# A nanobody against a bacterial HicA family toxin

The nanobody covered a surface of a bacterial type II toxin-antitoxin HicA family toxin made up of exposed β-strands, their connecting loops and one side of a helix. Structures and changes in binding came from prediction, not from laboratory measurement.

Target sequence: MTSRQVRRVLAKAGWRVDRQQGSHVMLVRGDGTGLVVVPDHPGDLRPGTVRAILKQAGLTPDEFNRLRRE

Starting nanobody: QVKLEESGGGSVQTGGSLRLTCAASGRTSSIIILGWFRQAPGKEREFVSGIAVKFDLTGYADSVKGRFTISRDNAKNTVDLQMNSLKPEDTAIYYCAALVHDRDDDDDEMYYYWGQGTQVTVSS

Backbone model:
């Protein structure tokens, strides 16, 4: 999955971009809770990077895949 | 290689306060977020609070917002978690966590380093 694809799924879970500095996109939830970092670089993110993002977002792989299909 | 050392855990009564400290050492320039997770018995490890160190942006879990305050000392690479108005539901092992993005090696990947954890117990 690319950075854009991951960020699209996170948006469905209520995450929004707060700011970006260099290759790091910072996301917060709409109520100002949480903190997620997504790298912004070309190509697919490594599986370990995706797992770290999901841990930050409090999403299981099943929840993520469900959102991805919507 | 980042090393995380936690201190400040313990037992308090409901309504009490504790202050946790985490010191990061090693390749600290790779740290994106320094903060805290917690794990109660039979539950998944959950985000509590963190600071995006280069952006000075803080985040809190909904369950602790308004009661917990995270702060950091740039000179020492430490973060403190001030926990006020503690409840029995806050009882958990608290882990310092460092999210790193290592782009120096063959792998461009983000991952967590974890502390060993410190027990926080809140009695009624």
């Amino acid at each position: 999955m690319t950075s854009r694809q991951v960020r699209r799924v996170l948006a469905k879970a209520g995450w929004r971009v707060d700011r970006q500095q260099g290759s790091h996109v910072m996301l917060v939830r709409g109520d100002g809770t949480g903190l997620v970092v997504v790298p912004d670089h070309p190509g697919d993110l490594r599986p370990g990077t995706v797992r770290a993002i999901l841990k930050q977002a409090g999403l299981t792989p099943d929840e993520f895949n469900r959102l991805r299909r919507e | 290689q980042v090393k995380l050392e936690e201190s400040g855990g313990g037992s308090v009564q409901t309504g009490g306060s504790l202050r946790l400290t985490c010191a990061a050492s090693g390749r600290t320039s790779s740290i994106i977020i320094l903060g805290w997770f917690r794990q109660a018995p039979g539950k998944e490890r959950e985000f509590v609070s963190g600071i995006a160190v280069k952006f000075d942006l803080t985040g809190y879990a909904d369950s602790v917002k308004g009661r917990f305050t995270i702060s950091r000392d740039n000179a020492k690479n430490t973060v403190d978690l001030q926990m006020n108005s503690l409840k029995p539901e806050d009882t958990a092992i608290y882990y310092c966590a460092a999210l790193v993005h290592d782009r120096d090696d063959d792998d461009d990947e983000m991952y967590y380093y974890w502390g060993q954890g410190t027990q926080v117990t809140v009695s009624s």

Residues are numbered sequentially along each chain, without an antibody numbering scheme. All mutations were in the binder, and each design was built on and compared with the best design so far.

## Leu57→Val

Leu57, in CDR2, lay against target Met26 and Leu35. Incorporating valine boosted predicted affinity, and the mutation was kept.

Val57 still touched Met26, while binder Ala52 switched from Met26 to Leu35 and binder Phe55 reached target Gln20. The shorter side chain probably let CDR2 settle more closely on the strands.

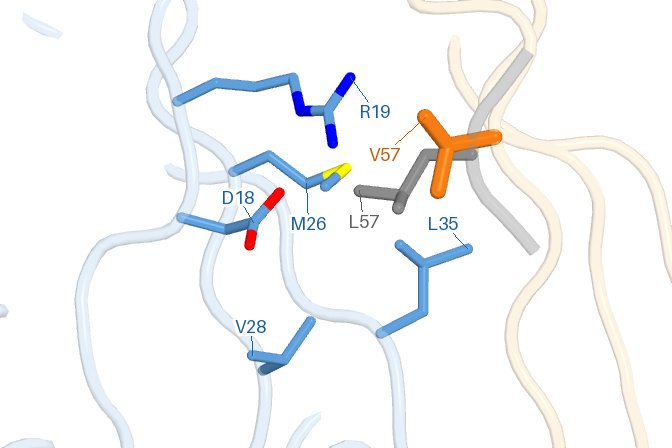
Leu57→Val near target Arg19, Met26 and Leu35, with the old side chain gray, the new one orange and target residues blue. Dashes in these pictures mark polar contacts in a single prediction; the text goes by what most predictions agree on, which may be fewer bonds.

## Tyr112→Phe

Tyr112, in CDR3, rested on Lys55 and Gln56 of the target helix. The computed verdict was an improved binder, so phenylalanine was carried forward.

Phe112 held those contacts and added target Ala52. Without its hydroxyl, the ring may have fitted better against that methyl group and the aliphatic stems of its neighbors.

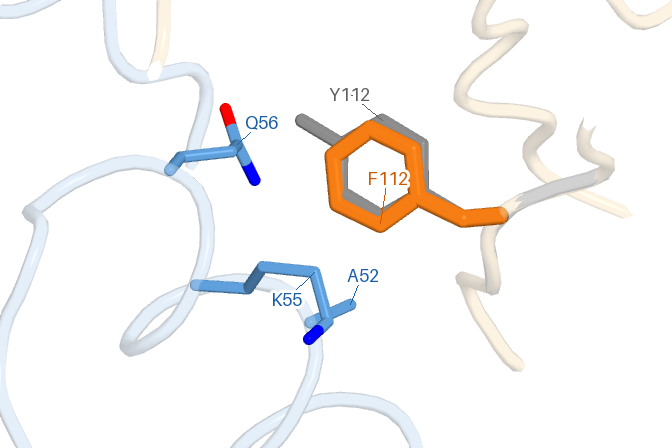
Tyr112→Phe beside target Ala52, Lys55 and Gln56.

## Gly59→Gln

Gly59, in CDR2, only grazed target Gly34 and Leu35. The mutation was predicted to enhance affinity and was retained.

Gln59 packed against target Met26 and Leu35 and hydrogen-bonded to the backbone of target Gly32 and Gly34. Glutamine apparently filled a gap, with its stem on the nonpolar patch and its amide meeting the exposed loop.

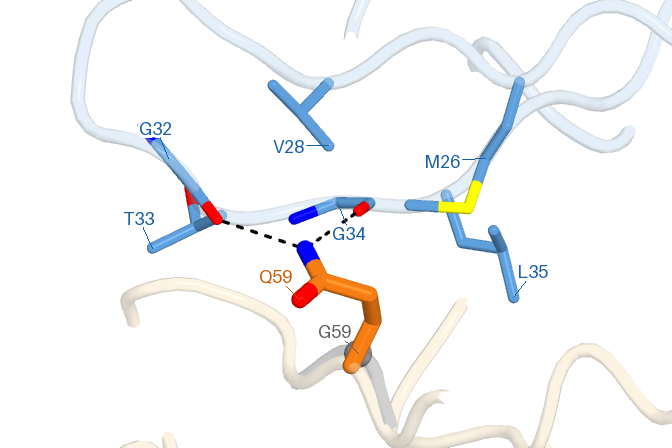
Gly59→Gln with target Met26, Gly32, Gly34 and Leu35.

## Ile32→Val + Ile33→Val + Lys54→Glu + Asp104→Ser

In CDR1, Ile32 touched target Val37, and Ile33 touched Leu35 and Val37. Lys54 in CDR2 brushed target Gln21, and Asp104 in CDR3 had no lasting contact. Together the mutations seemed to help modelled binding, and this became the best design so far.

Val32 now met target His24, Val33 preserved its predecessor's contacts, and Glu54 hydrogen-bonded to His24. Ser104 stayed clear of the target. The new bond may have contributed, but no mutation could be credited individually.

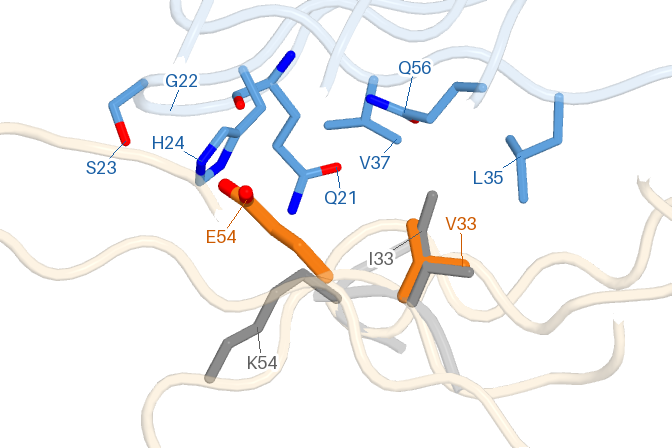
Ile33→Val and Lys54→Glu near target Gln21, His24, Leu35 and Val37.

## Val33→Trp + Glu54→Leu + Asp108→Gln + Phe112→Met

Val33 sat on target Leu35 and Val37, Glu54 bonded to His24, and Phe112 lay along the helix. Asp108, in CDR3, skimmed target His41, Arg46 and Thr49. The model indicated a much weaker interface, and the set was discarded.

No reliable binding arrangement emerged. Crowding by tryptophan, loss of the hydrogen bond and removal of the phenyl ring were all plausible, inseparable causes.

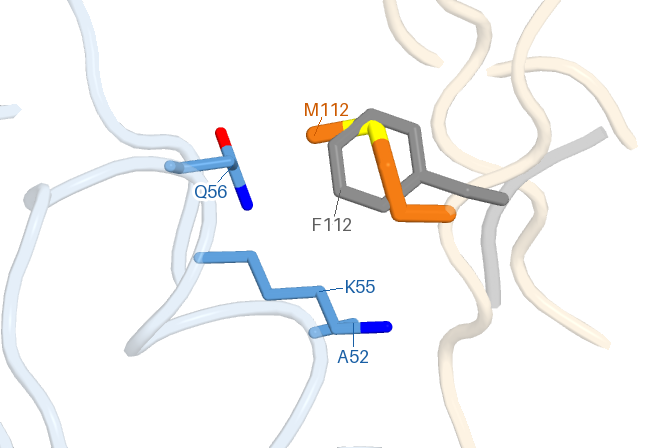
Phe112→Met beside target Ala52, Lys55 and Gln56.

## Leu99→Gly

Leu99, near the base of CDR3, packed against target Gln56. Incorporating glycine sharply reduced predicted affinity, and leucine stayed.

Gly99 made no stable contact. Farther away, binder Gln59 lost its packing on target Met26 and its backbone hydrogen bonds, suggesting that leucine helped position the whole binder.

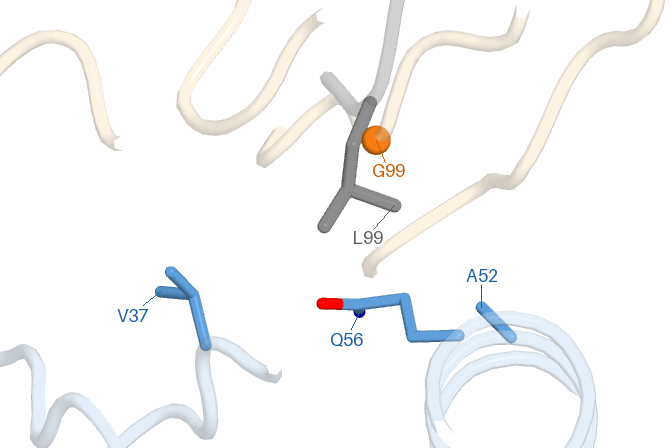
Leu99→Gly near target Val37, Ala52 and Gln56.

## Leu99→Val

This design shortened the same leucine against target Gln56. The predicted verdict was an impaired binder, and it was not kept.

Val99 still reached Gln56, but binder Gln59 left target Met26, and binder Tyr60 lost its backbone bond to target Gly34. Touching Gln56 was evidently not enough, and leucine's shape probably mattered.

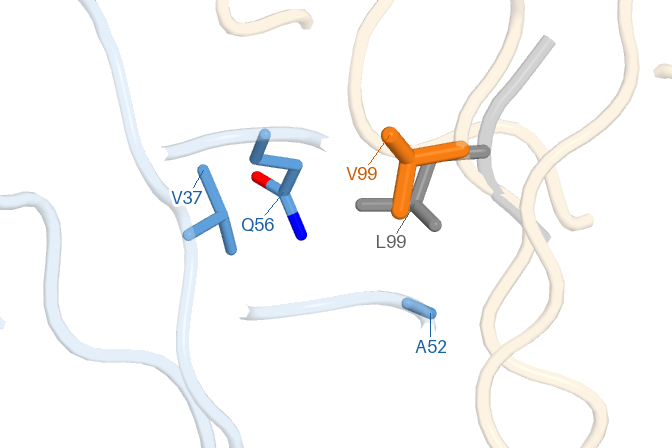
Leu99→Val near target Val37, Ala52 and Gln56.

## Tyr111→Phe

Tyr111, in CDR3, had only a glancing contact with target Ala52. The mutation was computed to be roughly affinity-neutral and was not adopted.

Phe111 was just as peripheral. Unlike at position 112, the ring probably lay too far out for its hydroxyl to matter.

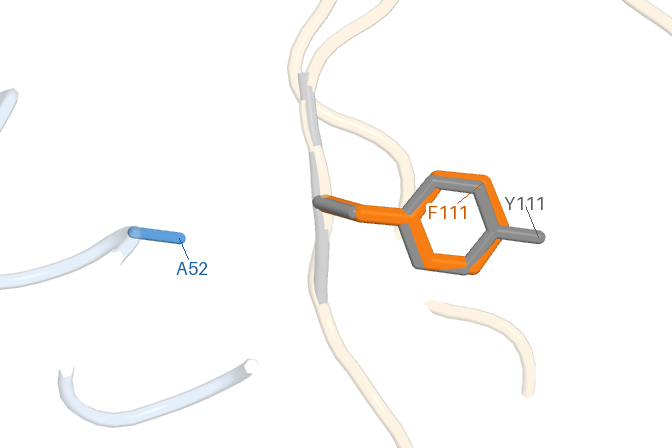
Tyr111→Phe near target Ala52.

## Gly50→Lys

Gly50, at the start of CDR2, lightly touched target Leu35. Lysine seemed to hurt modelled binding severely and was dropped.

Lys50 packed on Leu35 and hydrogen-bonded to its backbone, but binder Val33 and Phe47 both lost hold of that leucine. A long, charged side chain likely disturbed the nonpolar packing around it.

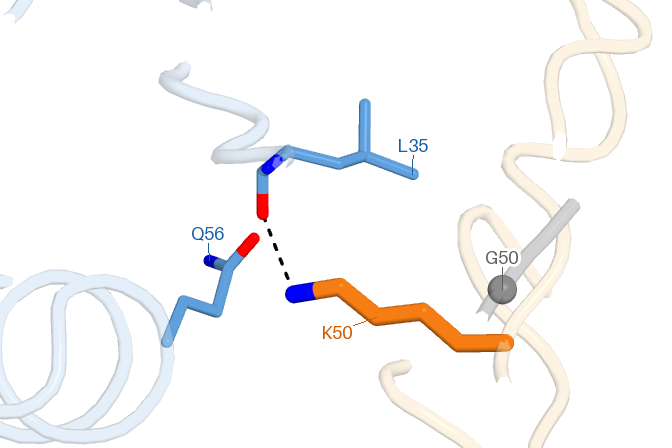
Gly50→Lys with target Leu35 and Gln56.

## Leu99→Met

Here an unbranched side chain replaced the leucine on target Gln56. The model pointed to a greatly weakened interface, so leucine remained.

Met99 touched more of the helix, meeting target Ala52, Ile53 and Gln56. Yet binder Gln59 lost the same contacts as with glycine at 99. The local gain apparently cost the binder its fit elsewhere.

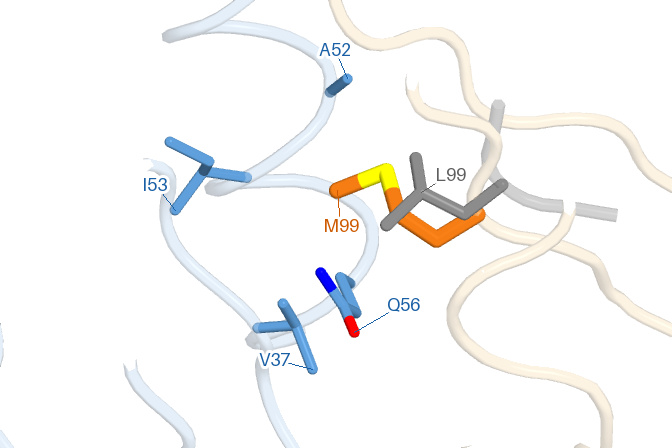
Leu99→Met with target Val37, Ala52, Ile53 and Gln56.

## Val33→Trp + Leu99→Asp + Arg103→Asp + Tyr111→Phe

Val33 contacted target Leu35 and Val37, Leu99 met Gln56, and Tyr111 grazed the helix. Arg103, in CDR3, hydrogen-bonded to target Ser23. Incorporating these mutations cut predicted affinity drastically, and none was kept.

The complex could not be modelled with confidence. Tyr111→Phe had been harmless alone, so suspicion fell on the others, which added bulk or negative charge at established contacts.

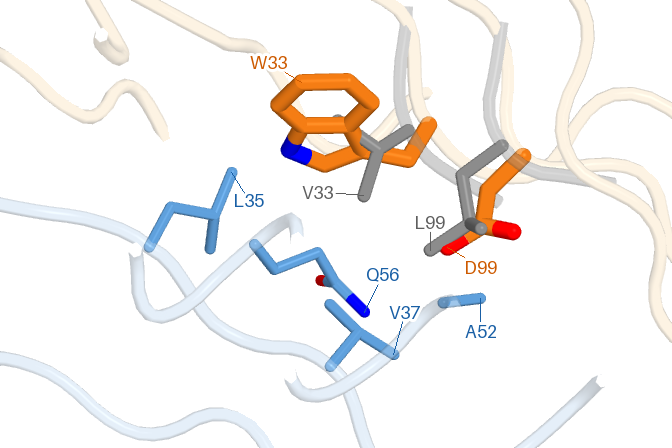
Leu99→Asp and Val33→Trp laid onto the earlier design's pose, near target Leu35, Val37, Ala52 and Gln56.

## Phe55→Val

Phe55, in CDR2, spread across target Arg19, Gln20, Gln21, His24 and Met26. The computed verdict was a badly impaired binder, and phenylalanine was retained.

Val55 reached only Gln21 and Met26, and binder Val57 lost target Arg19. This stretch of strand seemed to need a broad, flat side chain to cover it.

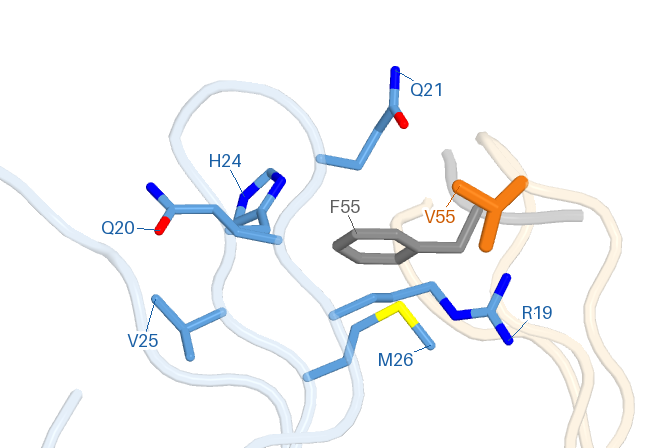
Phe55→Val with target Arg19, Gln20, Gln21, His24 and Met26.

## Phe55→Asp + Leu99→Met + Arg103→Tyr + Asp108→Glu

Phe55 covered the target strands, Leu99 touched target Gln56, Arg103 bonded to Ser23, and Asp108 sat at the margin near Arg46. The combination was predicted to be strongly affinity-reducing and was set aside.

The model found no dependable placement. Leu99→Met had been damaging alone, and losing the ring at 55 probably added to that, though the individual shares were unknown.

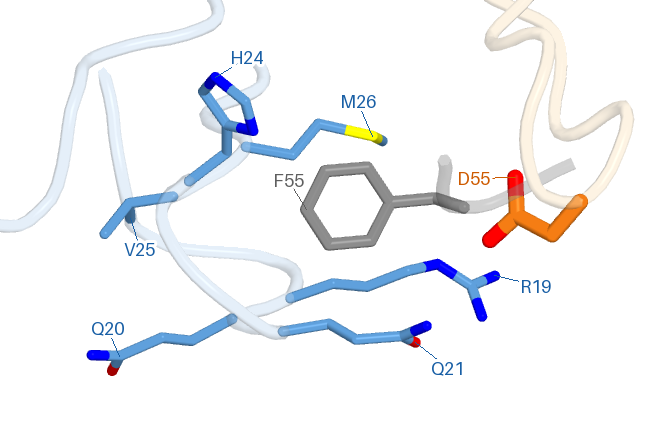
Phe55→Asp laid onto the earlier design's pose, near target Arg19, Gln21, His24 and Met26.

## Asp107→Trp

Asp107, in CDR3, had formed a salt bridge with target Arg46 at the start, but only brushed it in the best design so far. Tryptophan seemed not to matter for modelled binding and was not taken forward.

Trp107 packed against Arg46, as aromatic rings often do with arginine. At this probably exposed edge, the contact may merely have offset the lost charge attraction.

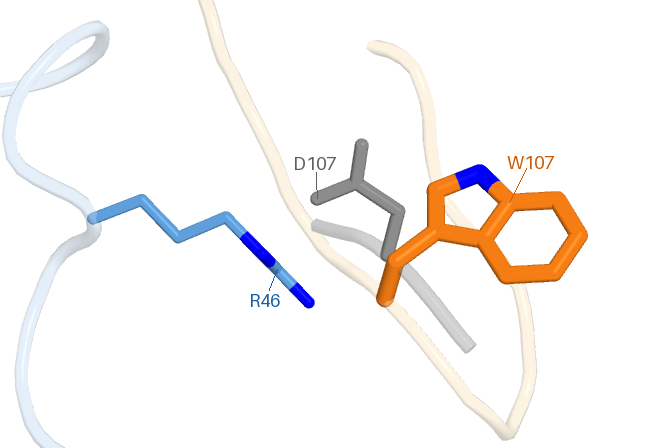
Asp107→Trp beside target Arg46.

## Val57→Ala

Val57 touched target Arg19 and Met26. The model left the interface about as strong with alanine, and valine stayed.

Ala57 kept Met26 and released Arg19, which gained a hydrogen bond with the backbone of binder Phe55. That exchange may have balanced out, making either small side chain acceptable.

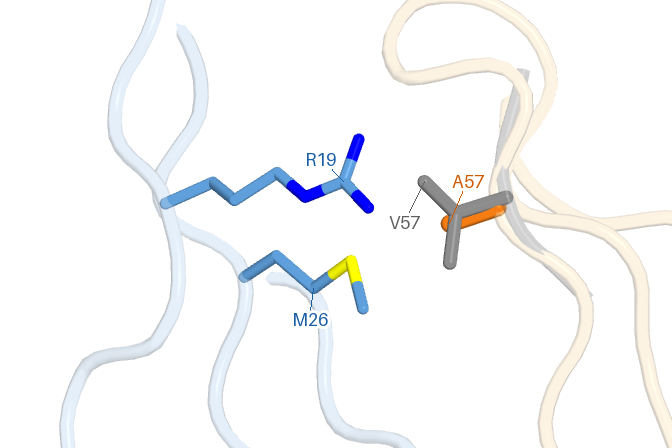
Val57→Ala with target Arg19 and Met26.

## Leu99→Asn

This design put a polar side chain of similar size where leucine met target Gln56. Incorporating asparagine reduced predicted affinity, and it was not kept.

Asn99 packed on target Ala52 and hydrogen-bonded to its backbone. However, binder Gln59 lost target Met26, and both Gln59 and Tyr60 lost their bonds to target Gly34. Replacing leucine again appeared to unsettle the other side of the interface.

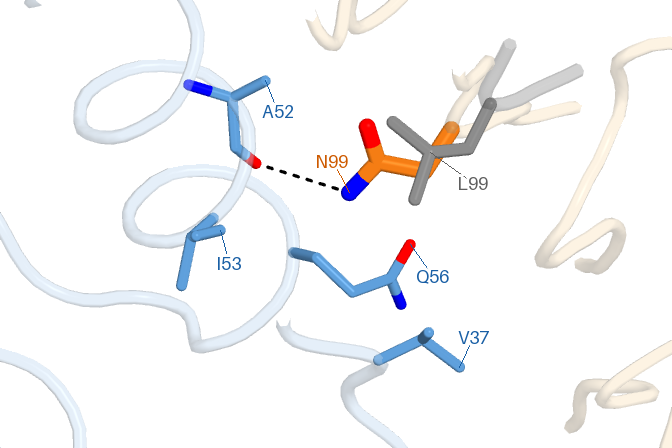
Leu99→Asn with target Val37, Ala52, Ile53 and Gln56.

## Phe112→Trp

Phe112 lay on target Ala52, Lys55 and Gln56. The predicted verdict was a severely impaired binder, so phenylalanine stayed.

No trustworthy complex was obtained, leaving no contacts to inspect. Since tyrosine and phenylalanine had both fitted, the larger indole may have been too bulky against the helix.

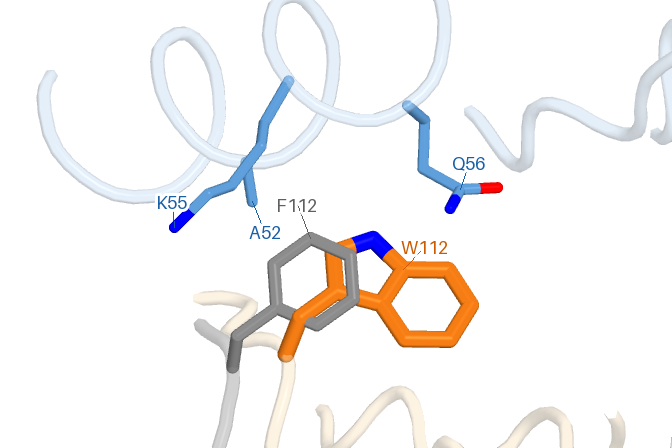
Phe112→Trp beside target Ala52, Lys55 and Gln56.

## Gln59→Gly

Gln59 packed on target Met26 and Leu35 and bonded to the backbone of target Gly32 and Gly34. The reversion was computed to be affinity-reducing and was discarded.

Gly59 once more only skimmed Gly34 and Leu35. This supported the inference that glutamine's packing and hydrogen bonds remained useful after the later mutations.

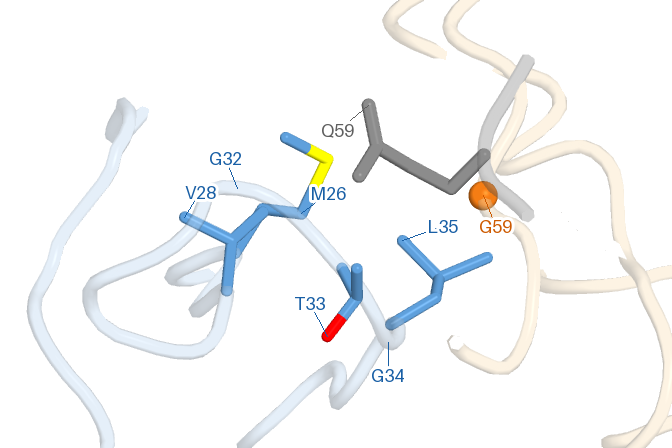
Gln59→Gly with target Met26, Gly32, Gly34 and Leu35.

## Val57→Leu

Val57 rested on target Arg19 and Met26. Restoring leucine seemed to hurt modelled binding, and valine was kept.

Leu57 touched the same residues, but binder Gln59 lost Met26 and binder Met110 lost target Val37. As alanine had been tolerated, excess bulk was the likely problem.

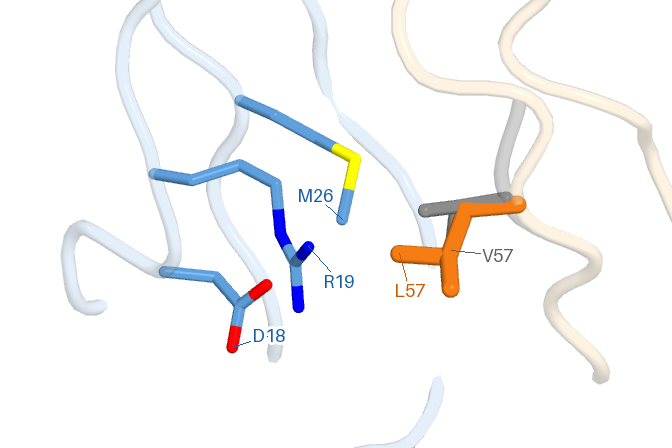
Val57→Leu with target Arg19 and Met26.

## The best design overall

The best design carried Ile32→Val + Ile33→Val + Lys54→Glu + Leu57→Val + Gly59→Gln + Asp104→Ser + Tyr112→Phe. It was predicted to bind far better than the starting nanobody, with a confidently modelled interface.

Final sequence: QVKLEESGGGSVQTGGSLRLTCAASGRTSSIVVLGWFRQAPGKEREFVSGIAVEFDVTQYADSVKGRFTISRDNAKNTVDLQMNSLKPEDTAIYYCAALVHDRSDDDDEMYFYWGQGTQVTVSS

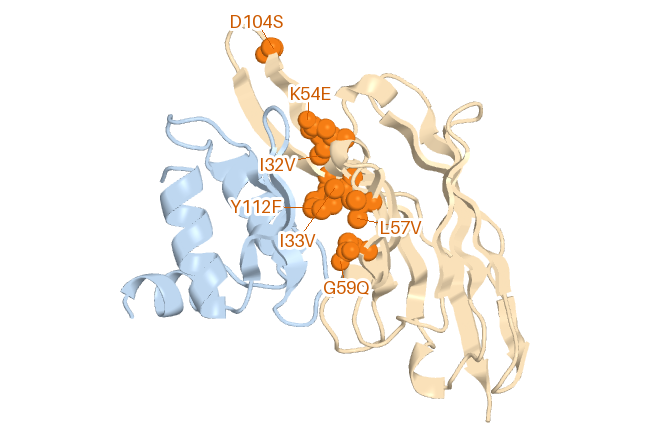
The whole final complex, with the target pale blue, the binder pale orange and side chains that differ from the start as orange spheres.

## What this target wants from a binder

On the target strands and the adjoining loop, the predictions favored a broad aromatic ring at binder position 55 and a small side chain, valine or alanine, at 57. They favored glutamine at 59 to combine packing on target Met26 and Leu35 with backbone hydrogen bonds. Glycine at 50 left room around Leu35, where lysine was costly.

Against the target helix, they favored phenylalanine at binder position 112 over tyrosine and especially tryptophan. Leucine at 99 beat every replacement tried, whether smaller, longer or polar.

Binder Val32, Val33 and Glu54 were favored only as part of a group. Tyr60, His101 and Met110 bonded to target Gly34, His24 and Thr49 respectively, but were never varied. Positions 107 and 111 tolerated the mutations tried without benefit.

The predictions argued against shrinking position 55, enlarging 50, 57 or 112, and replacing Leu99. Tryptophan at 33 remained suspect, though it was never tested alone. A new local contact was a poor guide when it came with lost packing around target Met26 and Leu35.